The target is a bacterial addiction module antidote protein of the HigA family: MITKRKPRHPGELIKRQYLEPLNMTITELAEILNVSRKTVSEIVNEQASVTPNMALRLARAFQTTPELWLNLQQKYDVWCAANESEAWKEISPINLQTC

The starting binder was this nanobody: QVQLVESGGALVQPGGSLRLSCAASGFTPGFSVMRWYRQAPGKEREWVAGILLIVDRKSYEDSVEGRFTISRDDARNTVYLQMNSLKPEDTAVYYCTKIQPAPGEIGYIEYWGQGTQVTVSS

This is the structural model for those sequences.
């Protein structure tokens, strides 16, 4: 189901739930995750997606599942796609009557 | 069960020094932030110092910077607060906290110790 309200990007949640409350910098998180500062900055600024590899790293660091991060990213991506064009609305549902 | 035990609080003269200890037990290994807070009589609790253990990043409230030093002993699972050049304004109950990620969800849990009394008077 596509909601009317834009879901939060995983990067916003990283910023609001970890960086800000813990007074942790993007550089420090990059060190913890063993990735470049640019990689973390792009996710936190909502310019890049959480990949499966990043989801594994985030899950390890923050004791979540990788699926938690991937599901958040997927919800955001589907919403964005649904609001970028209307072409998908023109597809008619297939009516598979079984009796 | 997790536990934080502060110790080292005492009565000292102005200009004196103390070292507070915070021993942590029962915590799972991993990402952690440890902090010191203090609360003087009739005042709100205030943050004093913190350490992000994985990267050893230390931070201090402005009024204690240069006088207080946070440090760690990983073998004993203990964090210290070295307090030098103590002033009567530093009189408070000092609390240690430890922050860990909340298991299985986005967020964190902050655990508190019981506190140790520091009194600076002549």
């Amino acid at each position: 189901m596509i909601t009317k309200r834009k879901p939060r990007h995983p990067g916003e949640l990283i910023k609001r739930q970890y960086l800000e409350p813990l007074n942790m910098t993007i550089t420090e998180l990059a060190e913890i995750l063993n990735v470049s500062r640019k990689t973390v900055s792009e996710i936190v600024n909502e310019q890049a997606s959480v990949t499966p590899n990043m989801a594994l790293r985030l899950a390890r660091a923050f004791q979540t599942t990788p699926e938690l991060w991937l599901n958040l990213q997927q919800k955001y991506d589907v919403w964005c796609a649904a609001n970028e064009s209307e072409a998908w609305k023109e597809i008619s549902p297939i009516n598979l009557q079984t009796c | 069960q997790v536990q934080l035990v502060e110790s080292g609080g005492a009565l000292v003269q102005p200009g004196g020094s103390l070292r507070l200890s915070c021993a942590a037990s029962g915590f799972t290994p991993g990402f952690s932030v440890m902090r010191w807070y203090r609360q003087a009589p009739g005042k709100e609790r205030e943050w004093v110092a913190g350490i992000l253990l994985i990267v050893d990043r230390k931070s201090y409230e402005d009024s204690v910077e240069g006088r207080f030093t946070i440090s760690r002993d990983d073998a004993r699972n203990t964090v210290y607060l070295q307090m030098n050049s103590l002033k009567p304004e530093d009189t408070a109950v000092y609390y240690c906290t430890k922050i860990q990620p909340a298991p299985g969800e986005i967020g964190y849990i902050e655990y508190w110790g019981q506190g140790t009394q520091v009194t600076v008077s002549s």

The site was a largely helical surface, with target Leu22, Met24, Ile32 and Phe62 forming a hydrophobic patch and Leu13, Tyr18, Leu68 and Trp69 forming another. Target Glu28 and Gln63 offered polar partners, and all three binder CDRs made contact. Residues are numbered sequentially along each chain, without an antibody numbering scheme.

All structures and binding effects here were computed, not measured. Each variant was built on the best design so far, called the baseline.

## Variant 1: F31Y

Binder Phe31, in CDR1, rested against target Leu22, Met24 and Ile32. After F31Y, predicted affinity was far lower, and no reliable pose emerged. Tyrosine adds only a hydroxyl, so the likely cost was crowding or burying a polar group among greasy side chains.

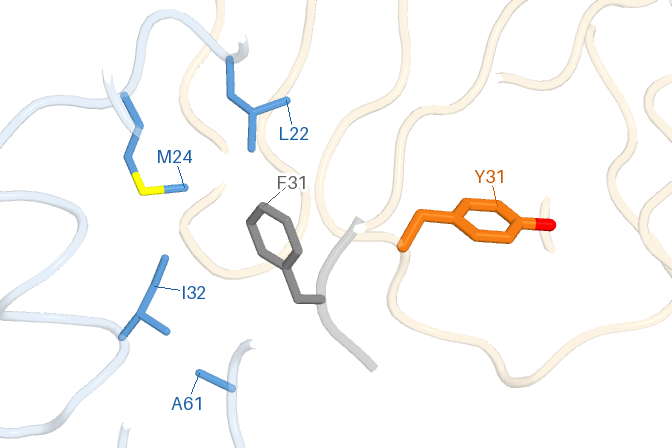
F31Y laid onto the baseline pose, with the old side chain gray, the new one orange, and target Leu22, Met24, Ile32 and Ala61 blue. Here and below, any dashes link polar atoms that lie close in one sampled model; some don't hold up in repeat predictions, and the text doesn't count them.

## Variant 2: G104F

Binder Gly104, in CDR3, shared a main-chain hydrogen bond with target Gln63. The binder bearing G104F was predicted to underperform the baseline. That bond disappeared, and the new ring only grazed target Leu68. Glycine probably allowed a backbone conformation that a residue with a side chain could not easily adopt.

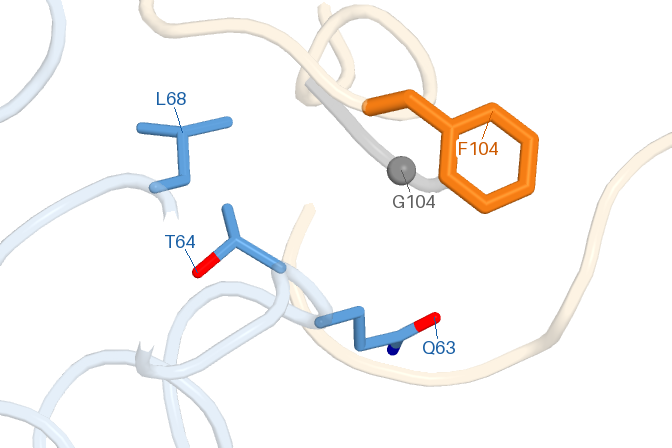
G104F beside target Gln63, Thr64 and Leu68.

## Variant 3: F31S and V55Y

Binder Phe31 covered target Leu22, Met24 and Ile32, while Val55 in CDR2 leaned on target Glu28 and Glu31. The sequence containing F31S and V55Y was predicted to bind far more loosely, and it could not be placed with confidence. Serine would leave the hydrophobic patch uncovered, although the bulky tyrosine may also have contributed.

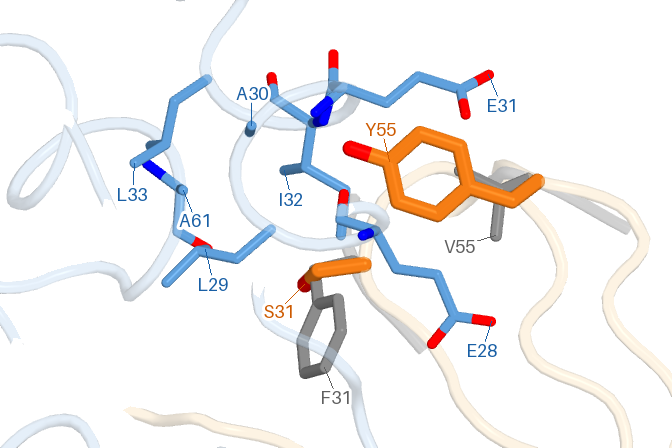
F31S and V55Y laid onto the baseline pose, near target Glu28, Glu31, Ile32 and Ala61.

## Variant 4: R35T

Binder Arg35, in CDR1, hydrogen-bonded to the backbone of target Pro21. The computed verdict on R35T was strongly detrimental. There was no dependable pose to inspect, but threonine was presumably too short to reach that carbonyl.

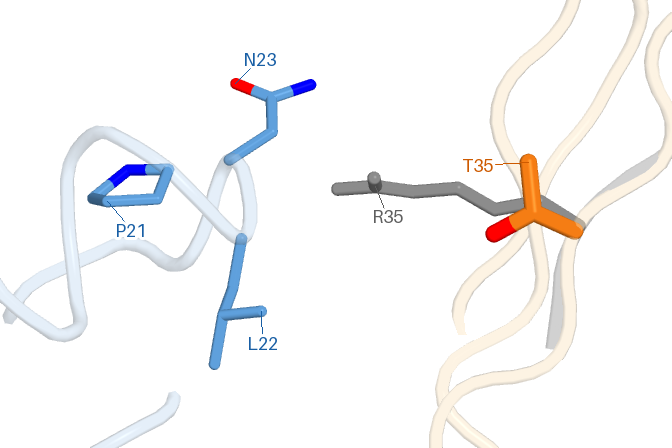
R35T laid onto the baseline pose, with target Pro21, Leu22 and Asn23.

## Variant 5: E105R

Binder Glu105, in CDR3, only brushed target Tyr18, Phe62, Gln63, Thr64 and Leu68. After E105R, predicted affinity was higher, and this became the baseline.

The arginine also made only glancing contacts, so its own interactions did not explain the gain. Elsewhere, binder Phe31 picked up target Ala61 and Phe62, while binder Leu52, Val55 and Pro101 lost some packing. The charge reversal may have shifted how the nanobody sat.

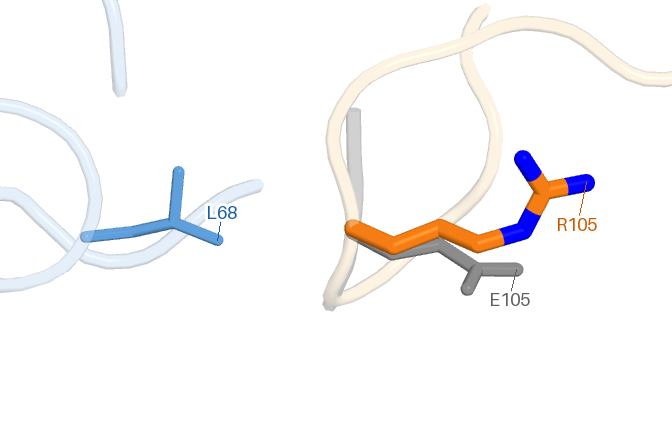
E105R beside target Leu68.

## Variant 6: L52D, P101S and G104R

Binder Leu52 in CDR2 lay against target Met24. In CDR3, Pro101 met target Phe62 and Gly104 bonded to target Gln63. The binder bearing L52D, P101S and G104R fell far below the baseline in the prediction, with no convincing pose. Two nonpolar contact residues had become polar and the glycine was gone, so any of the three could have been responsible.

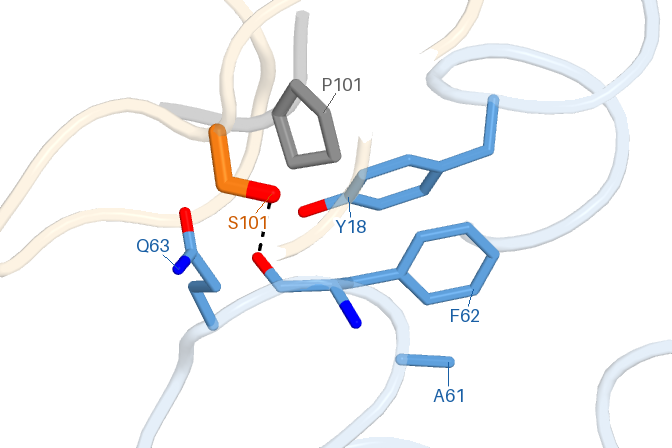
P101S with target Tyr18, Ala61, Phe62 and Gln63.

## Variant 7: V33M and G104A

Binder Val33, in CDR1, touched target Leu22, and binder Gly104 held the backbone of target Gln63. The sequence containing V33M and G104A was modelled as binding far more loosely.

Methionine kept the contact with target Leu22, but alanine lost the hydrogen bond, and binder Phe31 moved from target Ala61 and Phe62 to Ile32. Even a methyl group seemed unwelcome at position 104, though the longer methionine may have shared the blame.

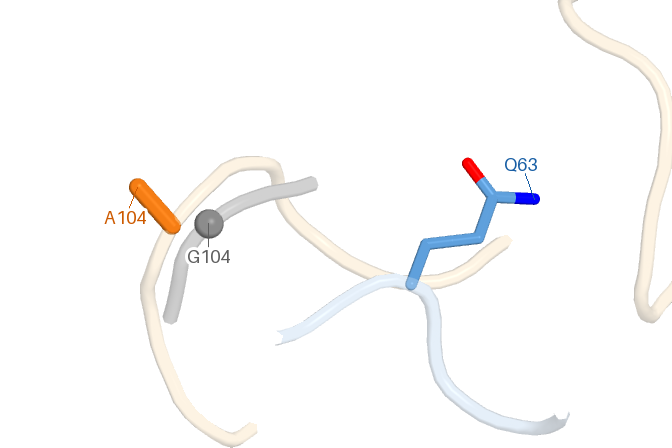
G104A beside target Gln63.

## Variant 8: P101G and I106F

Binder Pro101 sat on target Phe62, and Ile106, also in CDR3, nestled among target Leu13, Gln17, Tyr18, Leu68, Trp69 and Leu72. Together, P101G and I106F were computed to be detrimental.

The glycine traded its predecessor's packing for a backbone hydrogen bond to target Gln63, and the phenylalanine missed target Gln17 and Tyr18. Binder Thr28 and Phe31 gained hydrogen bonds, but binder Val33 left target Leu22. The new bonds apparently did not repay the lost packing.

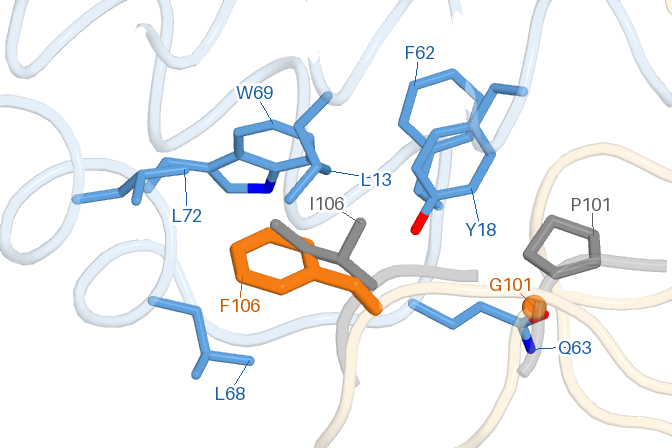
I106F and P101G among target Leu13, Tyr18, Phe62, Gln63, Leu68 and Trp69.

## Variant 9: I99L

Binder Ile99, in CDR3, contacted target Leu22. After I99L, predicted affinity was about the same, and the baseline kept isoleucine. Leucine made the same contact, and extra packing by binder Leu52, Val55 and Tyr108 brought no clear benefit. Either isomer seemed to supply enough hydrophobic surface.

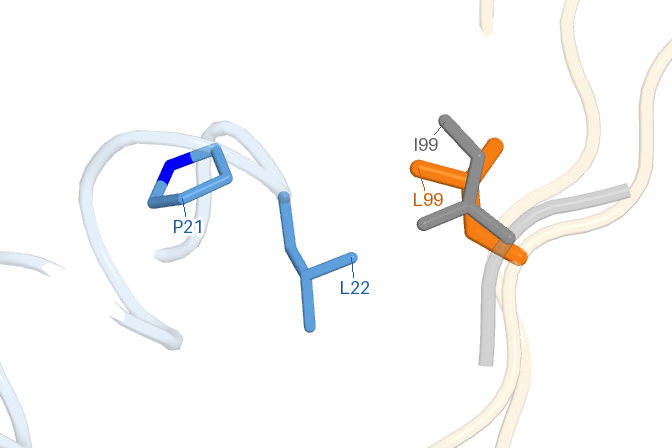
I99L with target Pro21 and Leu22.

## Variant 10: P101R

The ring of binder Pro101 lay against target Phe62. The binder bearing P101R was predicted to underperform the baseline by a wide margin, and its pose was uncertain. A long, charged side chain probably suited this aromatic surface poorly, and losing proline may also have loosened CDR3.

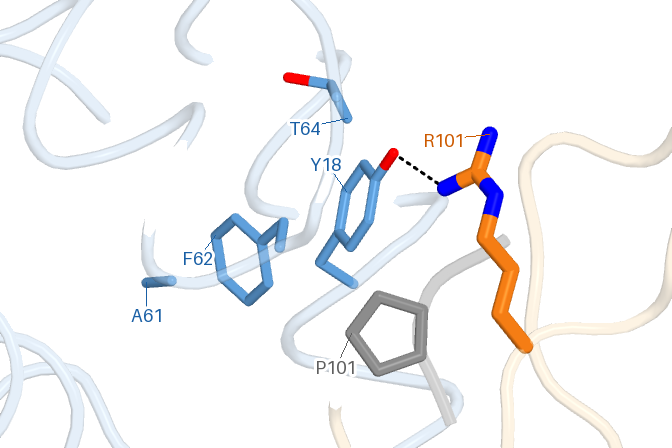
P101R with target Tyr18, Ala61, Phe62 and Thr64.

## Variant 11: G30Y, V55N and Y108V

Binder Gly30 in CDR1 had no consistent target contact, Val55 touched target Glu28, and Tyr108 in CDR3 touched target Pro21. The sequence containing G30Y, V55N and Y108V was predicted to bind more tightly, and all three substitutions were carried forward.

Binder Asn55 hydrogen-bonded to target Glu28, binder Val108 covered both target Pro21 and Leu22, and binder Phe31 regained target Ile32. The new tyrosine found no steady partner. The hydrogen bond and the compact valine were both plausible contributors, but neither was tested alone.

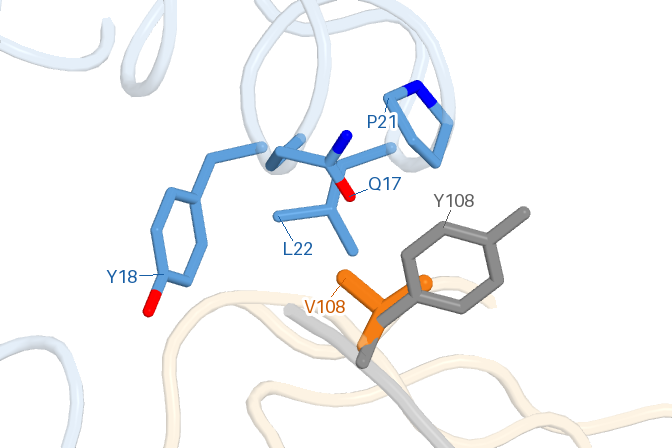
Y108V with target Gln17, Tyr18, Pro21 and Leu22.

## Variant 12: R57Y and I106Y

Binder Arg57, in CDR2, formed a salt bridge with target Glu28 and a hydrogen bond to the backbone of target Asn23. Binder Ile106 lay against target Gln17, Tyr18 and Trp69. The predicted effect of R57Y with I106Y was severely detrimental, leaving no trustworthy pose. Tyrosine could not replace the arginine's charge and may have fitted poorly at 106, but the two effects could not be separated.

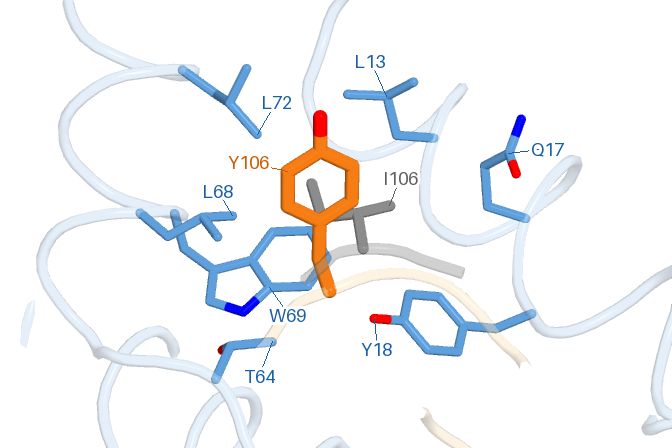
I106Y laid onto the baseline pose, among target Leu13, Gln17, Tyr18, Leu68 and Trp69.

## Variant 13: V33L and R105G

Binder Val33 rested on target Leu22, while binder Arg105 skimmed target Tyr18 and Thr64. After V33L and R105G, the expected affinity was lower.

Leucine still met target Leu22, and the glycine backbone bonded to target Tyr18. However, binder Arg35 lost its bond to target Pro21, and binder Ile106 lost target Tyr18 and Trp69. Extra bulk at 33 or extra flexibility at 105 could have unsettled these neighbours.

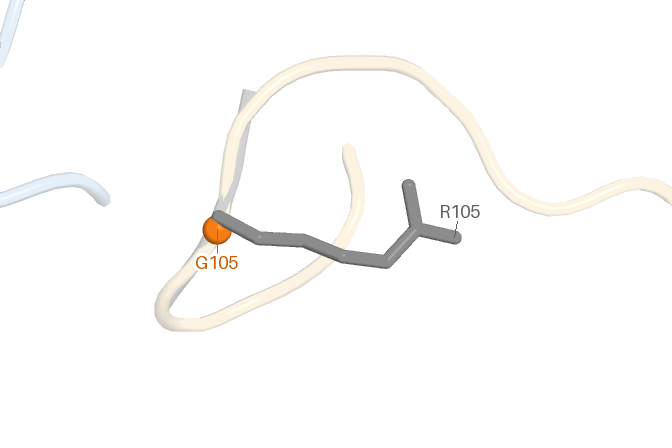
R105G, with no target residue near enough to be drawn.

## Variant 14: F31I and N55L

Binder Phe31 contacted target Met24, Ile32, Ala61 and Phe62, and binder Asn55 hydrogen-bonded to target Glu28. The binder bearing F31I and N55L was predicted to outperform the baseline, and replaced it.

Isoleucine kept all of the ring's partners, suggesting that position 31 needed hydrophobicity more than aromaticity. Leucine gave up the hydrogen bond but spread across target Glu28, Glu31 and Ile32. That broader packing may have helped, although the substitutions were only tested together.

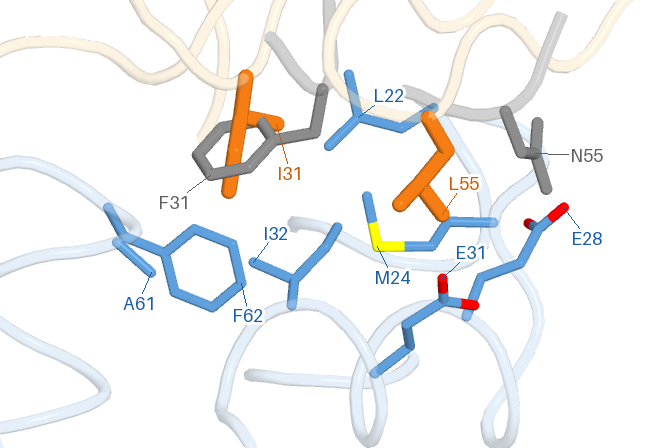
F31I and N55L with target Met24, Glu28, Glu31, Ile32, Ala61 and Phe62.

## Variant 15: I54W, A102S and I106Y

Binder Ile54 in CDR2 touched target Ile32. In CDR3, Ala102 grazed target Phe62 and Gln63, and Ile106 sat among target Leu13, Gln17, Tyr18, Leu68 and Trp69. The sequence containing I54W, A102S and I106Y was computed to bind far more loosely.

Tryptophan reached target Met24, but binder Leu52 lost that contact, and binder Leu55 lost target Glu31 and Ile32. Tyrosine exchanged target Gln17 and Trp69 for Leu72, while serine remained peripheral. The large rings probably disturbed the fit of CDR2, CDR3 or both.

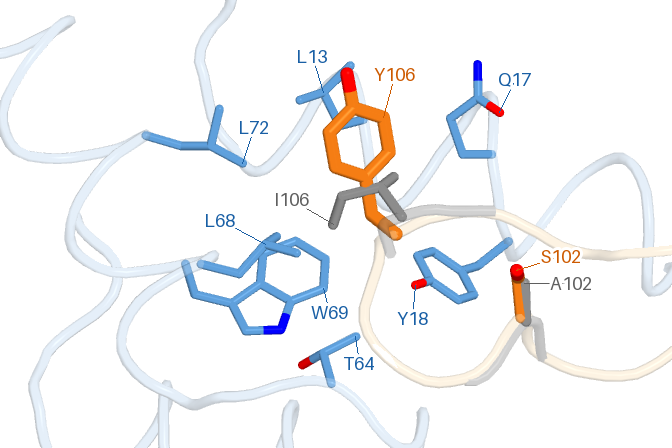
I106Y and A102S with target Leu13, Gln17, Tyr18, Leu68, Trp69 and Leu72.

## Variant 16: P29S, I54V and V108P

Binder Pro29 in CDR1 lightly brushed target Gln63, Ile54 met target Ile32, and Val108 covered target Pro21 and Leu22. The computed verdict on P29S, I54V and V108P was detrimental.

Serine hydrogen-bonded to target Gln63, and the other two kept their partners. Binder Phe27 and Pro103 also closed on target Gln63, but binder Gly104 lost its backbone bond there, and binder Ile106 lost target Tyr18 and Trp69. One possible reason was that the new proline reshaped CDR3.

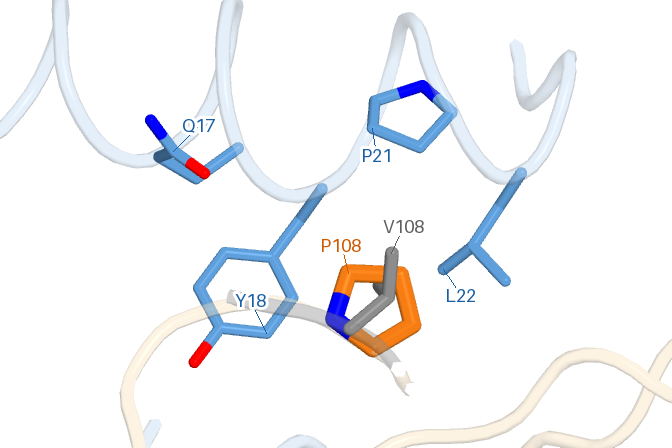
V108P with target Gln17, Tyr18, Pro21 and Leu22.

## The final design and what the target wants

Variant 14 was the best overall, with predicted binding far better than the start. It carried G30Y, F31I, V55L (by way of asparagine), E105R and Y108V.

Its sequence was: QVQLVESGGALVQPGGSLRLSCAASGFTPYISVMRWYRQAPGKEREWVAGILLILDRKSYEDSVEGRFTISRDDARNTVYLQMNSLKPEDTAVYYCTKIQPAPGRIGVIEYWGQGTQVTVSS

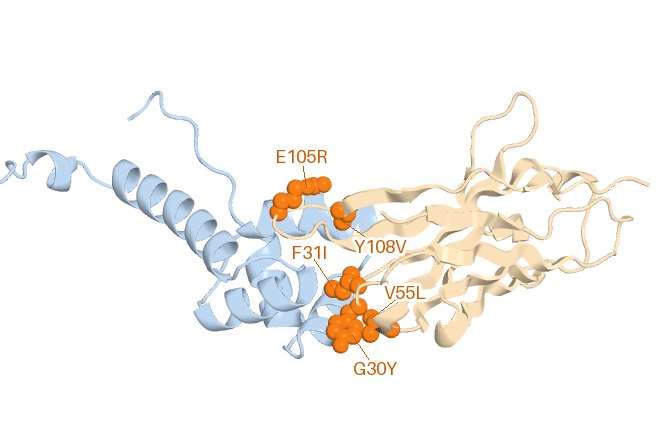
The whole final complex, with the target pale blue, the binder pale orange, and side chains that differ from the start as orange spheres.

The predictions favored medium-sized aliphatic side chains over the target's hydrophobic surface. Binder Ile31 spanned target Met24, Ile32, Ala61 and Phe62, supported by binder Leu52, Ile54 and Leu55. Target Leu22 was covered by valines at binder positions 33 and 108 and by isoleucine or leucine at 99. Binder Pro101 suited target Phe62, and binder Ile106 suited the patch around target Tyr18 and Trp69.

They also favored keeping the polar anchors: binder Arg35 to the backbone of target Pro21, binder Arg57 to target Asn23 and Glu28, binder Gly104 to the backbone of target Gln63, and the backbones of binder Arg105 and Gly107 to target Tyr18. Arginine was preferred to glutamate at 105, for reasons the contacts left open.

The clearest things to avoid, each tested alone, were tyrosine at binder position 31, threonine at 35, arginine at 101 and phenylalanine at 104. Larger residues at 33, aromatics at 54, 57 or 106, other replacements for Gly104 and proline at 108 appeared only in combinations predicted to be worse, so the case against each was less certain. New hydrogen bonds did not rescue variants that disturbed the packing of binder Ile106.